The target is a Gnk2-homologous domain-containing protein from fabids.

Target sequence: MWNVEDVENPTSFNLKVKDLLSRLSNKAYANPKFYATGDLKLDSSSKLYGLAQCTRDLSGLDCKKCLDTAISELPNCCDGKRGGRVVGGSCNVRYELYHFVHA

Starting nanobody, numbered sequentially along the chain: QVQLVESGGGSVQAGGSLRLSCAASGSTSLISIMGWFRQAPGKEREGVAALRTDSGSTYYADSVKGRFTVSLDNAKNTVYLQMNSLKPEDTALYYCAADTISVSDGPFYLDADYWGQGTQVTVSA

Predicted structure:
């Protein structure tokens, strides 16, 4: 389910989402767990949280391809939204303005 | 933009100590993690130590645990690396790095947003 609330500065926000998820994607497909999470500060009081993961049955290359495709879909579903998730056949990416991953 | 300036490098005999400093200036409020990397001749750059700016949590490469300590002076926007019990294999060019993104299970990320120019550490036998 997408977060349908819009942000005030969508161009800047979208760049941060893409930067975060692209960095996590690069970590995920190069990692035996095929999983990466992380965060960045949006301002003094808020953070953007992200997740990228593939199913472990993929090769590293196929994981990369799946994640790249999922990230490319973000403008279609989630442009300027406070949260979003794109699910590929064997991977997904997600971002939120709250911590949603528990170690 | 953020600028990182390292200092404190030099030559020391094995068993000695050095303290590296990295002063950050510019738009530093959004930095989530700061740390130290090193590159020995003929080797790839590797992570050494890192510190999250929000929690103070620290991370160390196995090769330096117990010998190196990373710390942050928030008032000066300066991260330090105290290096004790130095060995010849610690010889390298040491880089300060800062990133607006903190990866939860791997703070040693080679494409950090900002890098210093490096400071040489040479440990003689």
């Amino acid at each position: 389910m997408w977060n349908v609330e819009d942000v005030e500065n969508p161009t800047s926000f979208n760049l941060k989402v893409k930067d975060l998820l692209s960095r996590l994607s690069n970590k995920a497909y190069a990692n035996p767990k095929f999983y990466a999470t992380g965060d960045l500060k949006l301002d003094s009081s808020s953070k953007l949280y992200g997740l990228a993961q593939c199913t472990r049955d993929l090769s590293g290359l196929d994981c990369k391809k799946c994640l790249d495709t999922a990230i490319s879909e973000l403008p279609n579903c989630c442009d300027g939204k406070r949260g979003g998730r794109v699910v590929g056949g064997s991977c997904n990416v997600r971002y939120e303005l709250y911590h949603f991953v528990h170690a | 933009q953020v600028q990182l300036v390292e200092s404190g490098g030099g030559s020391v005999q094995a068993g000695g100590s050095l303290r590296l400093s990295c002063a950050a200036s510019g738009s530093t409020s959004l930095i989530s993690i700061m740390g130290w990397f090193r590159q020995a001749p003929g080797k790839e750059r590797e992570g050494v130590a890192a510190l999250r700016t929000d929690s103070g949590s620290t991370y160390y490469a196995d090769s330096v645990k117990g010998r190196f300590t990373v710390s942050l002076d928030n008032a000066k926007n300066t991260v330090y690396l105290q290096m004790n019990s130095l060995k010849p294999e610690d010889t390298a060019l040491y880089y300060c790095a800062a990133d607006t993104i903190s990866v939860s299970d791997g703070p040693f990320y080679l494409d950090a947003d900002y890098w210093g120019q490096g400071t040489q550490v040479t440990v003689s036998a």

All structures and outcomes here are computed predictions rather than measurements.

Q: Round 1 makes the substitution S32T in the binder's CDR1. What does an extra methyl group do?

A: Predicted affinity is essentially unchanged. Ser32 only grazes the target's Asp39, Leu40 and Lys41, while threonine rests against the latter two. Binder Asp111 also gains a salt bridge to target Arg23, yet the starting nanobody remains the working design.

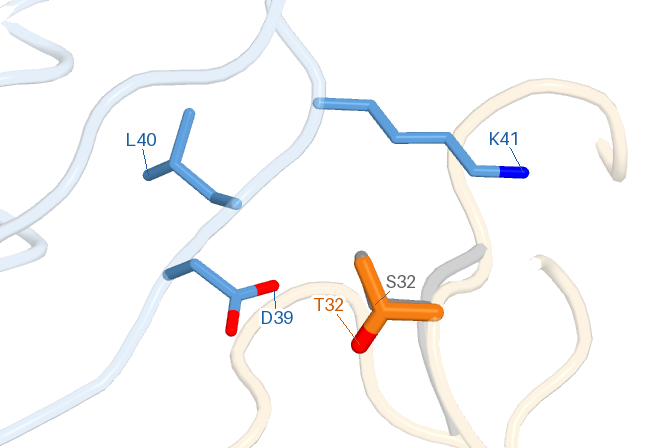
S32T is shown with the old side chain in gray, the new one in orange, and target Asp39, Leu40 and Lys41 in blue. The close-ups each come from a single predicted structure, whose polar contacts are dashed; the description keeps to bonds found in a majority of the models.

Q: How do I101P and Y109L, both in CDR3, fare in round 2?

A: The modelled interaction gets much weaker, and the pair is dropped. Ile101 had nestled among target Asp19, Leu20, Arg23 and Leu40, and Tyr109 had lain against Arg23 and Lys27. The variant cannot be placed reliably, so its contacts are unknown, and either substitution could be responsible.

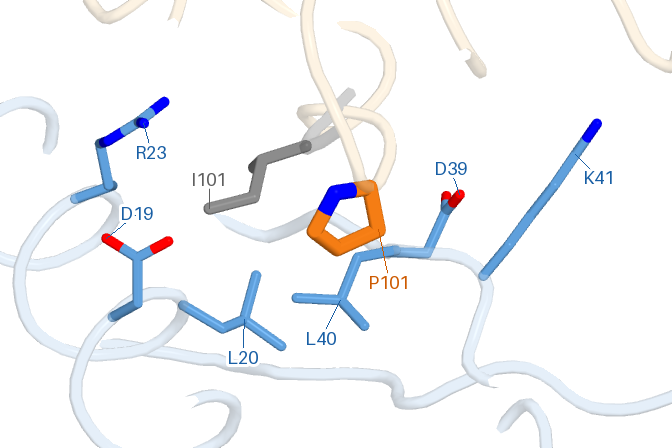
I101P is overlaid on the earlier pose, beside target Asp19, Leu20, Arg23 and Leu40.

Q: Round 3 combines S32Y with I101L and G106N in CDR3. What follows?

A: The variant ranks far lower and is set aside. Tyr32 adds hydrogen bonds to target Asp39 and Lys47, but Leu101 meets only Arg23 and Asp39, giving up both target leucines. Asn106, like the glycine, just skims target Lys27. Binder Thr53 and Val103 also lose their respective contacts with target Lys41 and Leu24. The new polar bonds apparently cannot repay these losses.

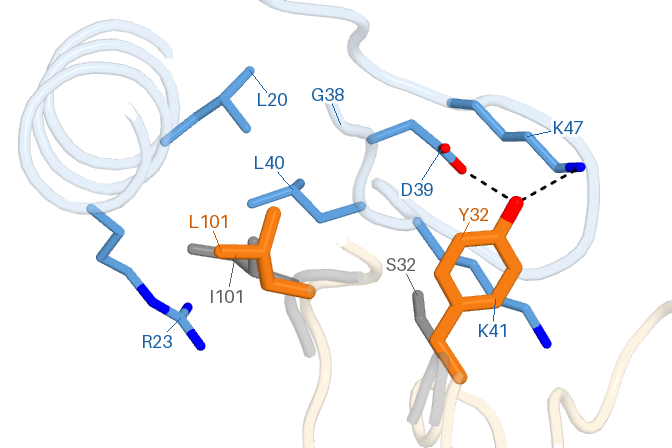
I101L and S32Y appear with target Leu20, Arg23, Asp39, Leu40 and Lys47.

Q: What happens when round 4 makes S102Y alone in CDR3?

A: It is predicted to strengthen binding, and Tyr102 enters the working design. The main-chain hydrogen bond to target Asp39 survives, and the ring now lies against that residue, a plausible source of the gain. Binder Asp54 also no longer sits close to the like charge of Asp39.

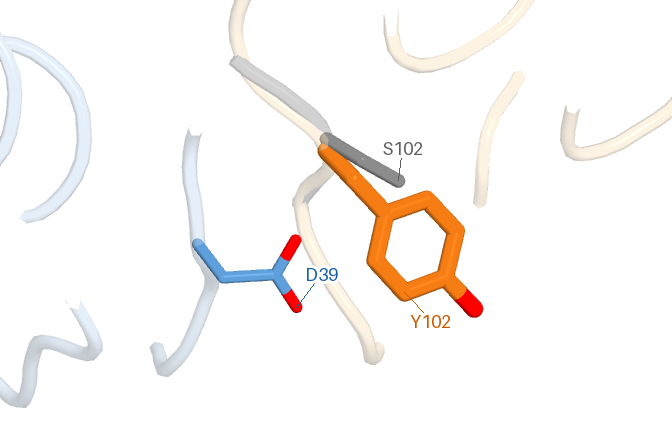
S102Y is drawn next to target Asp39.

Q: Round 5 pairs I31W in CDR1 with V103Q in CDR3. Which way does the prediction move?

A: Computed binding goes down, so neither is kept. Trp31 retains the hydrogen bond to target Lys41, which uses the binder's backbone. Val103 touched Leu24 and Lys27 on the target helix, whereas glutamine holds only Leu24. A compact nonpolar group may suit that spot better, though the bulky tryptophan could also contribute.

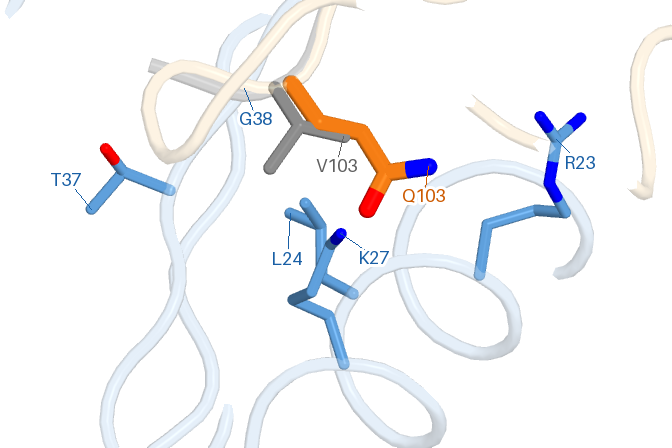
V103Q is shown among target Arg23, Leu24, Lys27, Thr37 and Gly38.

Q: In round 6, S29R, R52I and S104G alter each of the CDRs. What is the result?

A: Predicted affinity decreases sharply, and the variant, which has no dependable bound arrangement, is discarded. Ser29 was peripheral, but Arg52 formed a salt bridge with target Asp39, and Ser104 hydrogen-bonded to target Thr37 through both backbone and hydroxyl. Removing that charge and hydroxyl together probably loosens the hold on the target's strand.

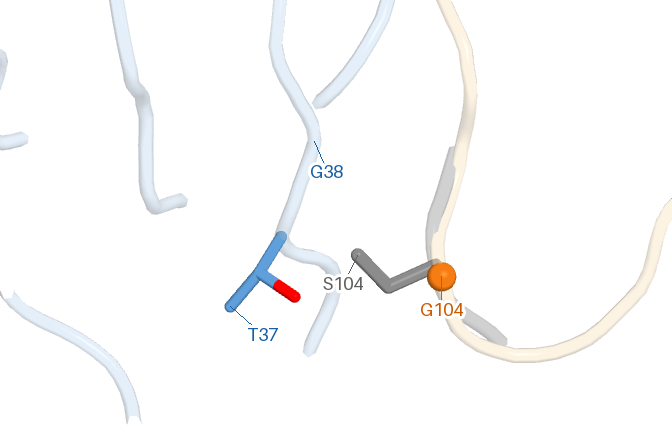
S104G appears beside target Thr37 and Gly38.

Q: What about S104T by itself, in round 7?

A: It ranks about level, and Ser104 stays. Threonine preserves the hydrogen bonds to target Thr37 and adds one to its backbone. Both side chains offer a small hydroxyl-bearing group, which may be why they are interchangeable here.

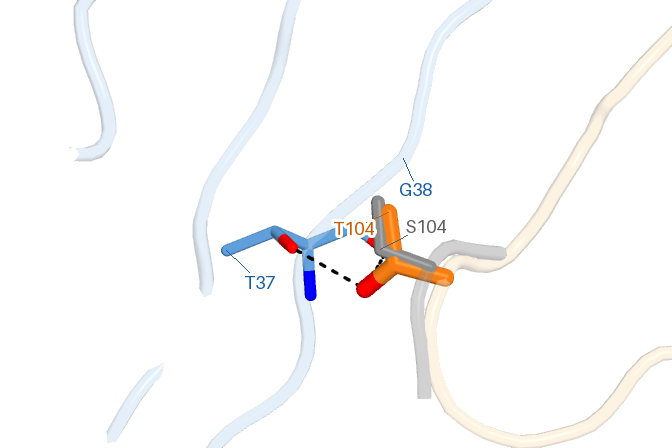
S104T is drawn with target Thr37 and Gly38.

Q: Round 8 brings S29M, D54E and Y109M. How do they compare with the working design?

A: The modelled interaction holds steady, and none is adopted. Met29 reaches target Ser44, while Met109 leans on Arg23 where the tyrosine had leaned on Lys27. In CDR2, Glu54 maintains the salt bridge to target Lys47, suggesting that either acid can serve.

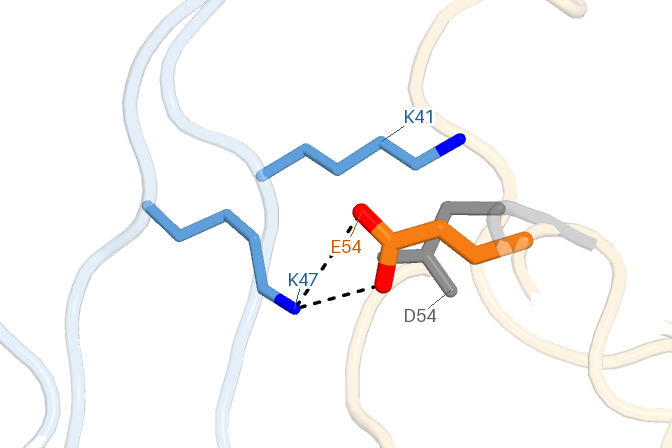
D54E is shown near target Lys41 and Lys47.

Q: What do S32N, T100A and I101P do together in round 9?

A: They are predicted to weaken binding greatly and are left behind, with no trustworthy complex to inspect. Ser32 and Thr100 had only brushed the target, so suspicion falls on Pro101, which reduces the hydrophobic side chain's reach and constrains the backbone. This round does not isolate it, however.

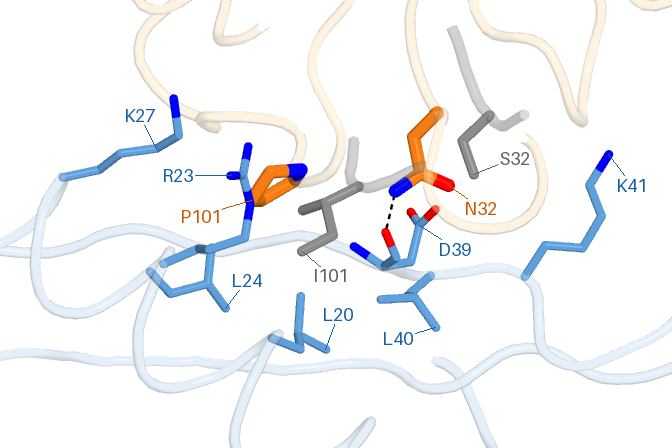
I101P and S32N appear with target Leu20, Arg23, Asp39, Leu40 and Lys41.

Q: Round 10 exchanges an aromatic side chain for an aliphatic one with Y102L. What changes?

A: Predicted affinity decreases, and Tyr102 is retained. Leucine keeps the backbone bond to target Asp39 but lacks the ring's packing, and binder Arg52 loses its salt bridge to the same aspartate. The tyrosine may help organize this small cluster.

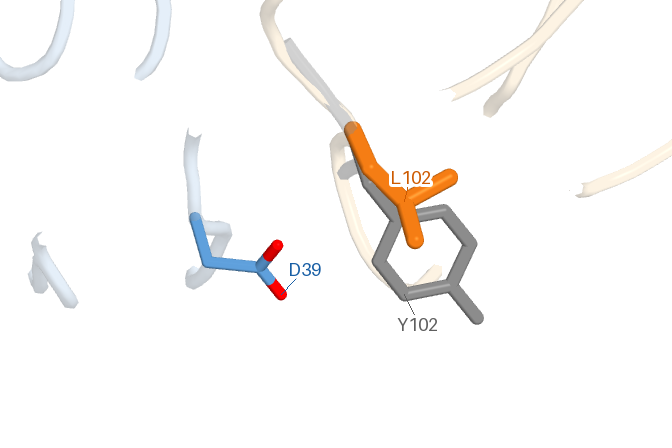
Y102L is shown beside target Asp39.

Q: How does the design respond to D54L in round 11?

A: It ranks lower, so Asp54 remains. The salt bridge to target Lys47 disappears, leaving leucine in only faint contact with Lys41 and Lys47. Since glutamate was tolerated in round 8, negative charge seems to be the useful feature.

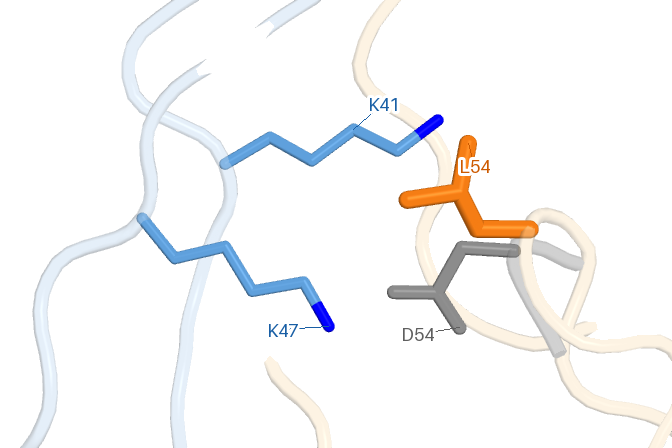
D54L is drawn with target Lys41 and Lys47.

Q: Round 12 joins I101P to the reversion Y102S. Where does that lead?

A: Computed binding falls steeply, and the pair is rejected. No convincing placement on the target emerges. Serine at 102 gives up the gain of round 4, but the starting nanobody docked with it, so proline is the likelier cause of the disruption.

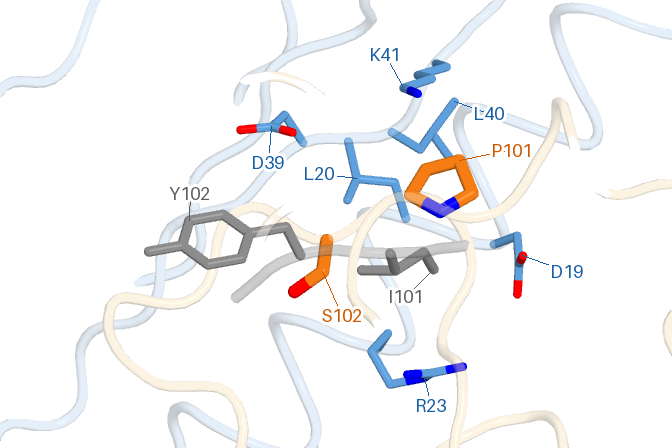
I101P and Y102S are overlaid on the earlier pose, near target Leu20, Arg23, Asp39 and Leu40.

Q: What is the effect of L30F in CDR1, in round 13?

A: There is little difference in predicted binding, and Leu30 stays. Both side chains lie against target Lys41, and phenylalanine trades a contact with Asp43 for one with Leu42. The exchange appears to be an even one.

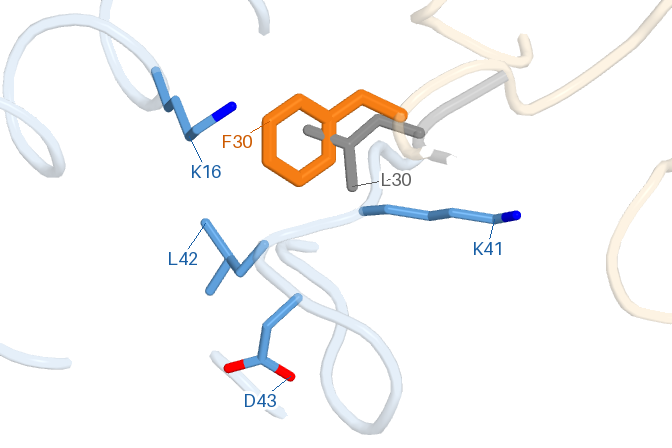
L30F is shown with target Lys16, Lys41, Leu42 and Asp43.

Q: Round 14 introduces S29T, Y102I and D111Y. How does this set fare?

A: It ranks much lower and is not carried forward. Thr29 remains marginal, Tyr111 settles against target Arg23, and Ile102 keeps only the backbone bond to target Asp39. Binder Ser104 loses a hydrogen bond to target Thr37, and binder Asp54 again approaches Asp39. A beta-branched residue at 102 may disturb the strand pairing, although the other substitutions could share the blame.

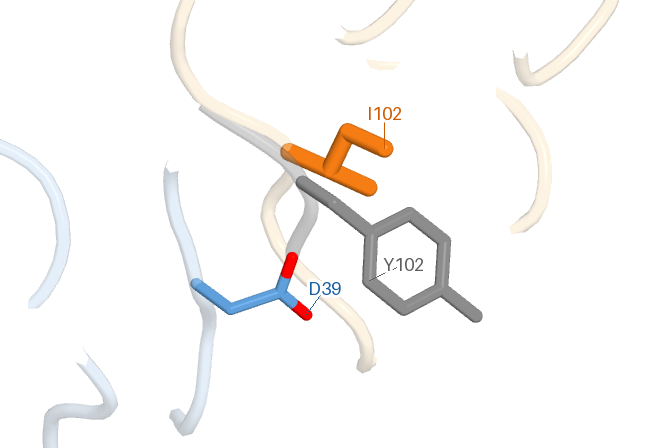
Y102I appears next to target Asp39.

Q: What does I101N do on its own in round 15?

A: The modelled interaction becomes far weaker, so Ile101 is kept. Asparagine still meets target Arg23 and Leu40 but lets go of Asp19 and Leu20. This single substitution shows how much the position matters, and a polar amide is presumably a poor partner for a patch lined by two leucines.

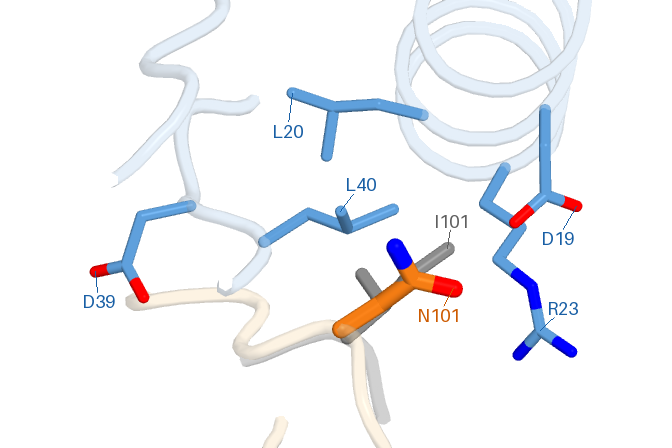
I101N is drawn among target Asp19, Leu20, Arg23, Asp39 and Leu40.

Q: Round 16 couples S32L with Y109D. What is the outcome?

A: Predicted affinity increases, and both join the working design. Leu32 fits against target Asp39, Leu40 and Lys41, a stretch that serine hardly reached. Asp109 replaces packing on target Lys27 with salt bridges to both Arg23 and Lys27, complementing the helix's positive charge. These gains seem to outweigh the packing lost between binder Ile101 and target Asp19, and between binder Tyr102 and target Asp39. Neither substitution can be credited separately.

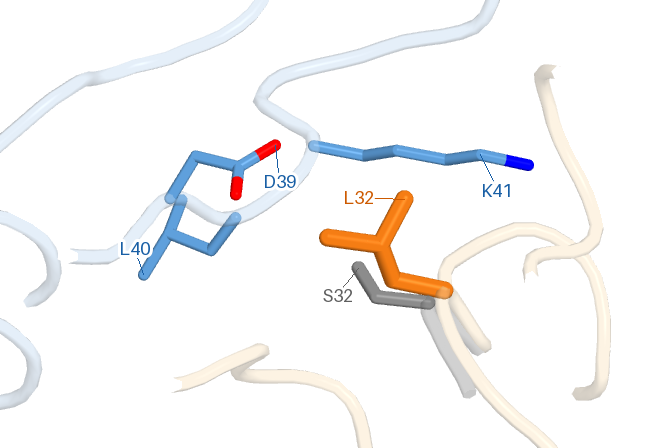
S32L is shown alongside target Asp39, Leu40 and Lys41.

Q: What comes of I31L, L32Y and Y102P in round 17?

A: Computed binding drops a long way, and the working design stands. The variant finds no reliable pose, so its contacts cannot explain the result. Proline lacks an amide hydrogen and might break the backbone pairing of position 102 with target Asp39. Tyrosine at 32 also featured in the steep decline of round 3, again with other substitutions.

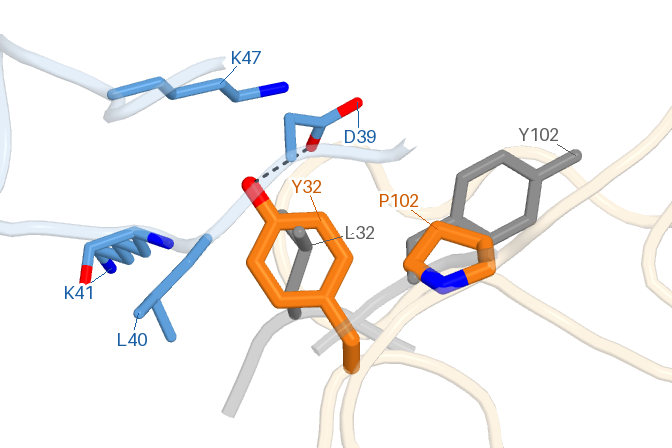
L32Y and Y102P appear with target Asp39, Leu40, Lys41 and Lys47.

Q: Round 18 makes D54H in CDR2 and A112V in CDR3. How do they rank?

A: They rank far lower, and both are dropped. His54 has no lasting contact to replace the salt bridge with target Lys47, while Val112, like alanine, scarcely reaches target Arg23. Binder Ile31 loses its bond to target Lys41, binder Asp109 loses its bridge to Arg23, and binder Asp111 switches from Lys27 to Arg23. The missing acid probably contributes, as in round 11, but the disturbance is wider.

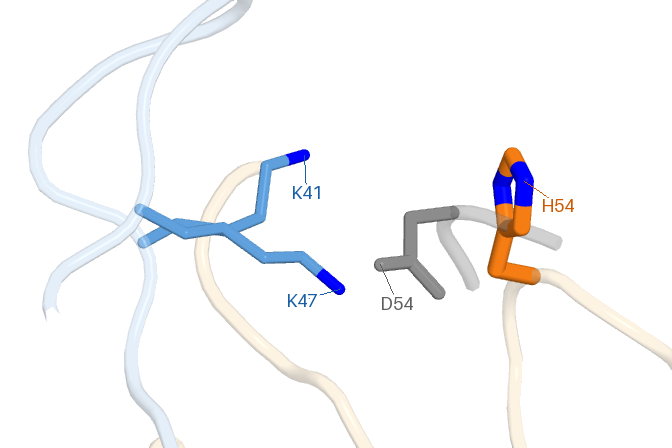
D54H is drawn near target Lys41 and Lys47.

Q: Round 19 combines S29L in CDR1 with G106S and D113E in CDR3. What happens?

A: The modelled interaction gets stronger, and all three are kept. Leu29 only brushes target Lys41 and now Ser44, position 106 still has no stable partner, and Glu113 gives up a faint contact with target Arg23. The contacts do not explain this gain.

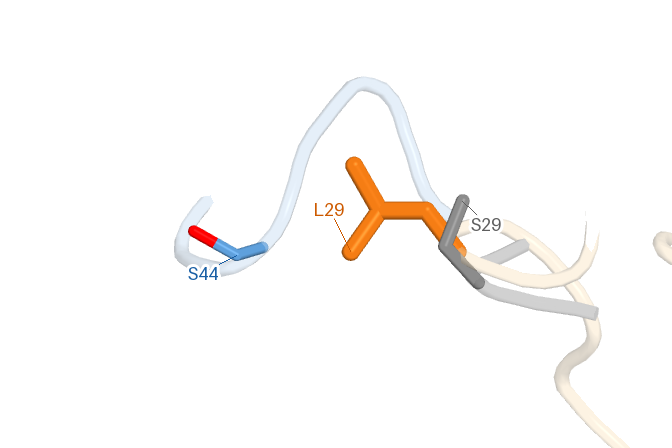
S29L is shown beside target Ser44.

The best design overall carries S29L, S32L, S102Y, G106S, Y109D and D113E. It ranks far above the starting nanobody, and its interface is predicted with confidence.

Final sequence: QVQLVESGGGSVQAGGSLRLSCAASGSTLLILIMGWFRQAPGKEREGVAALRTDSGSTYYADSVKGRFTVSLDNAKNTVYLQMNSLKPEDTALYYCAADTIYVSDSPFDLDAEYWGQGTQVTVSA

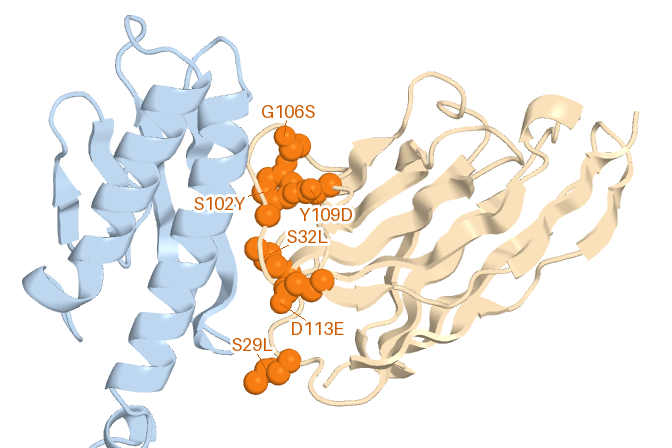
The whole final complex shows the target in pale blue and the binder in pale orange, with side chains that differ from the start as orange spheres.

The predictions favor a binder that grips both the target's strand from Thr37 to Asp43 and the neighboring helix. At the center, they favor isoleucine at binder position 101, against target Leu20 and Leu40, with Val103 covering target Leu24. Binder positions 102 and 104 pair with the strand through their backbones, with tyrosine preferred at 102 and serine or threonine at 104. Farther along, the binder's Ile31 backbone and Thr53 hydrogen-bond to target Lys41, while leucine at 32 and leucine or phenylalanine at 30 supply packing.

Around this core, the predictions favor complementary charges: binder Arg52 for target Asp39, an acid at 54 for target Lys47, and binder aspartates at 99, 109 and 111 for target Arg23 and Lys27. They disfavor asparagine at 101, leucine at 102 and loss of the acid at 54. Proline at 101 or 102 and tyrosine at 32 also look best avoided, although each was seen only in combination with other substitutions.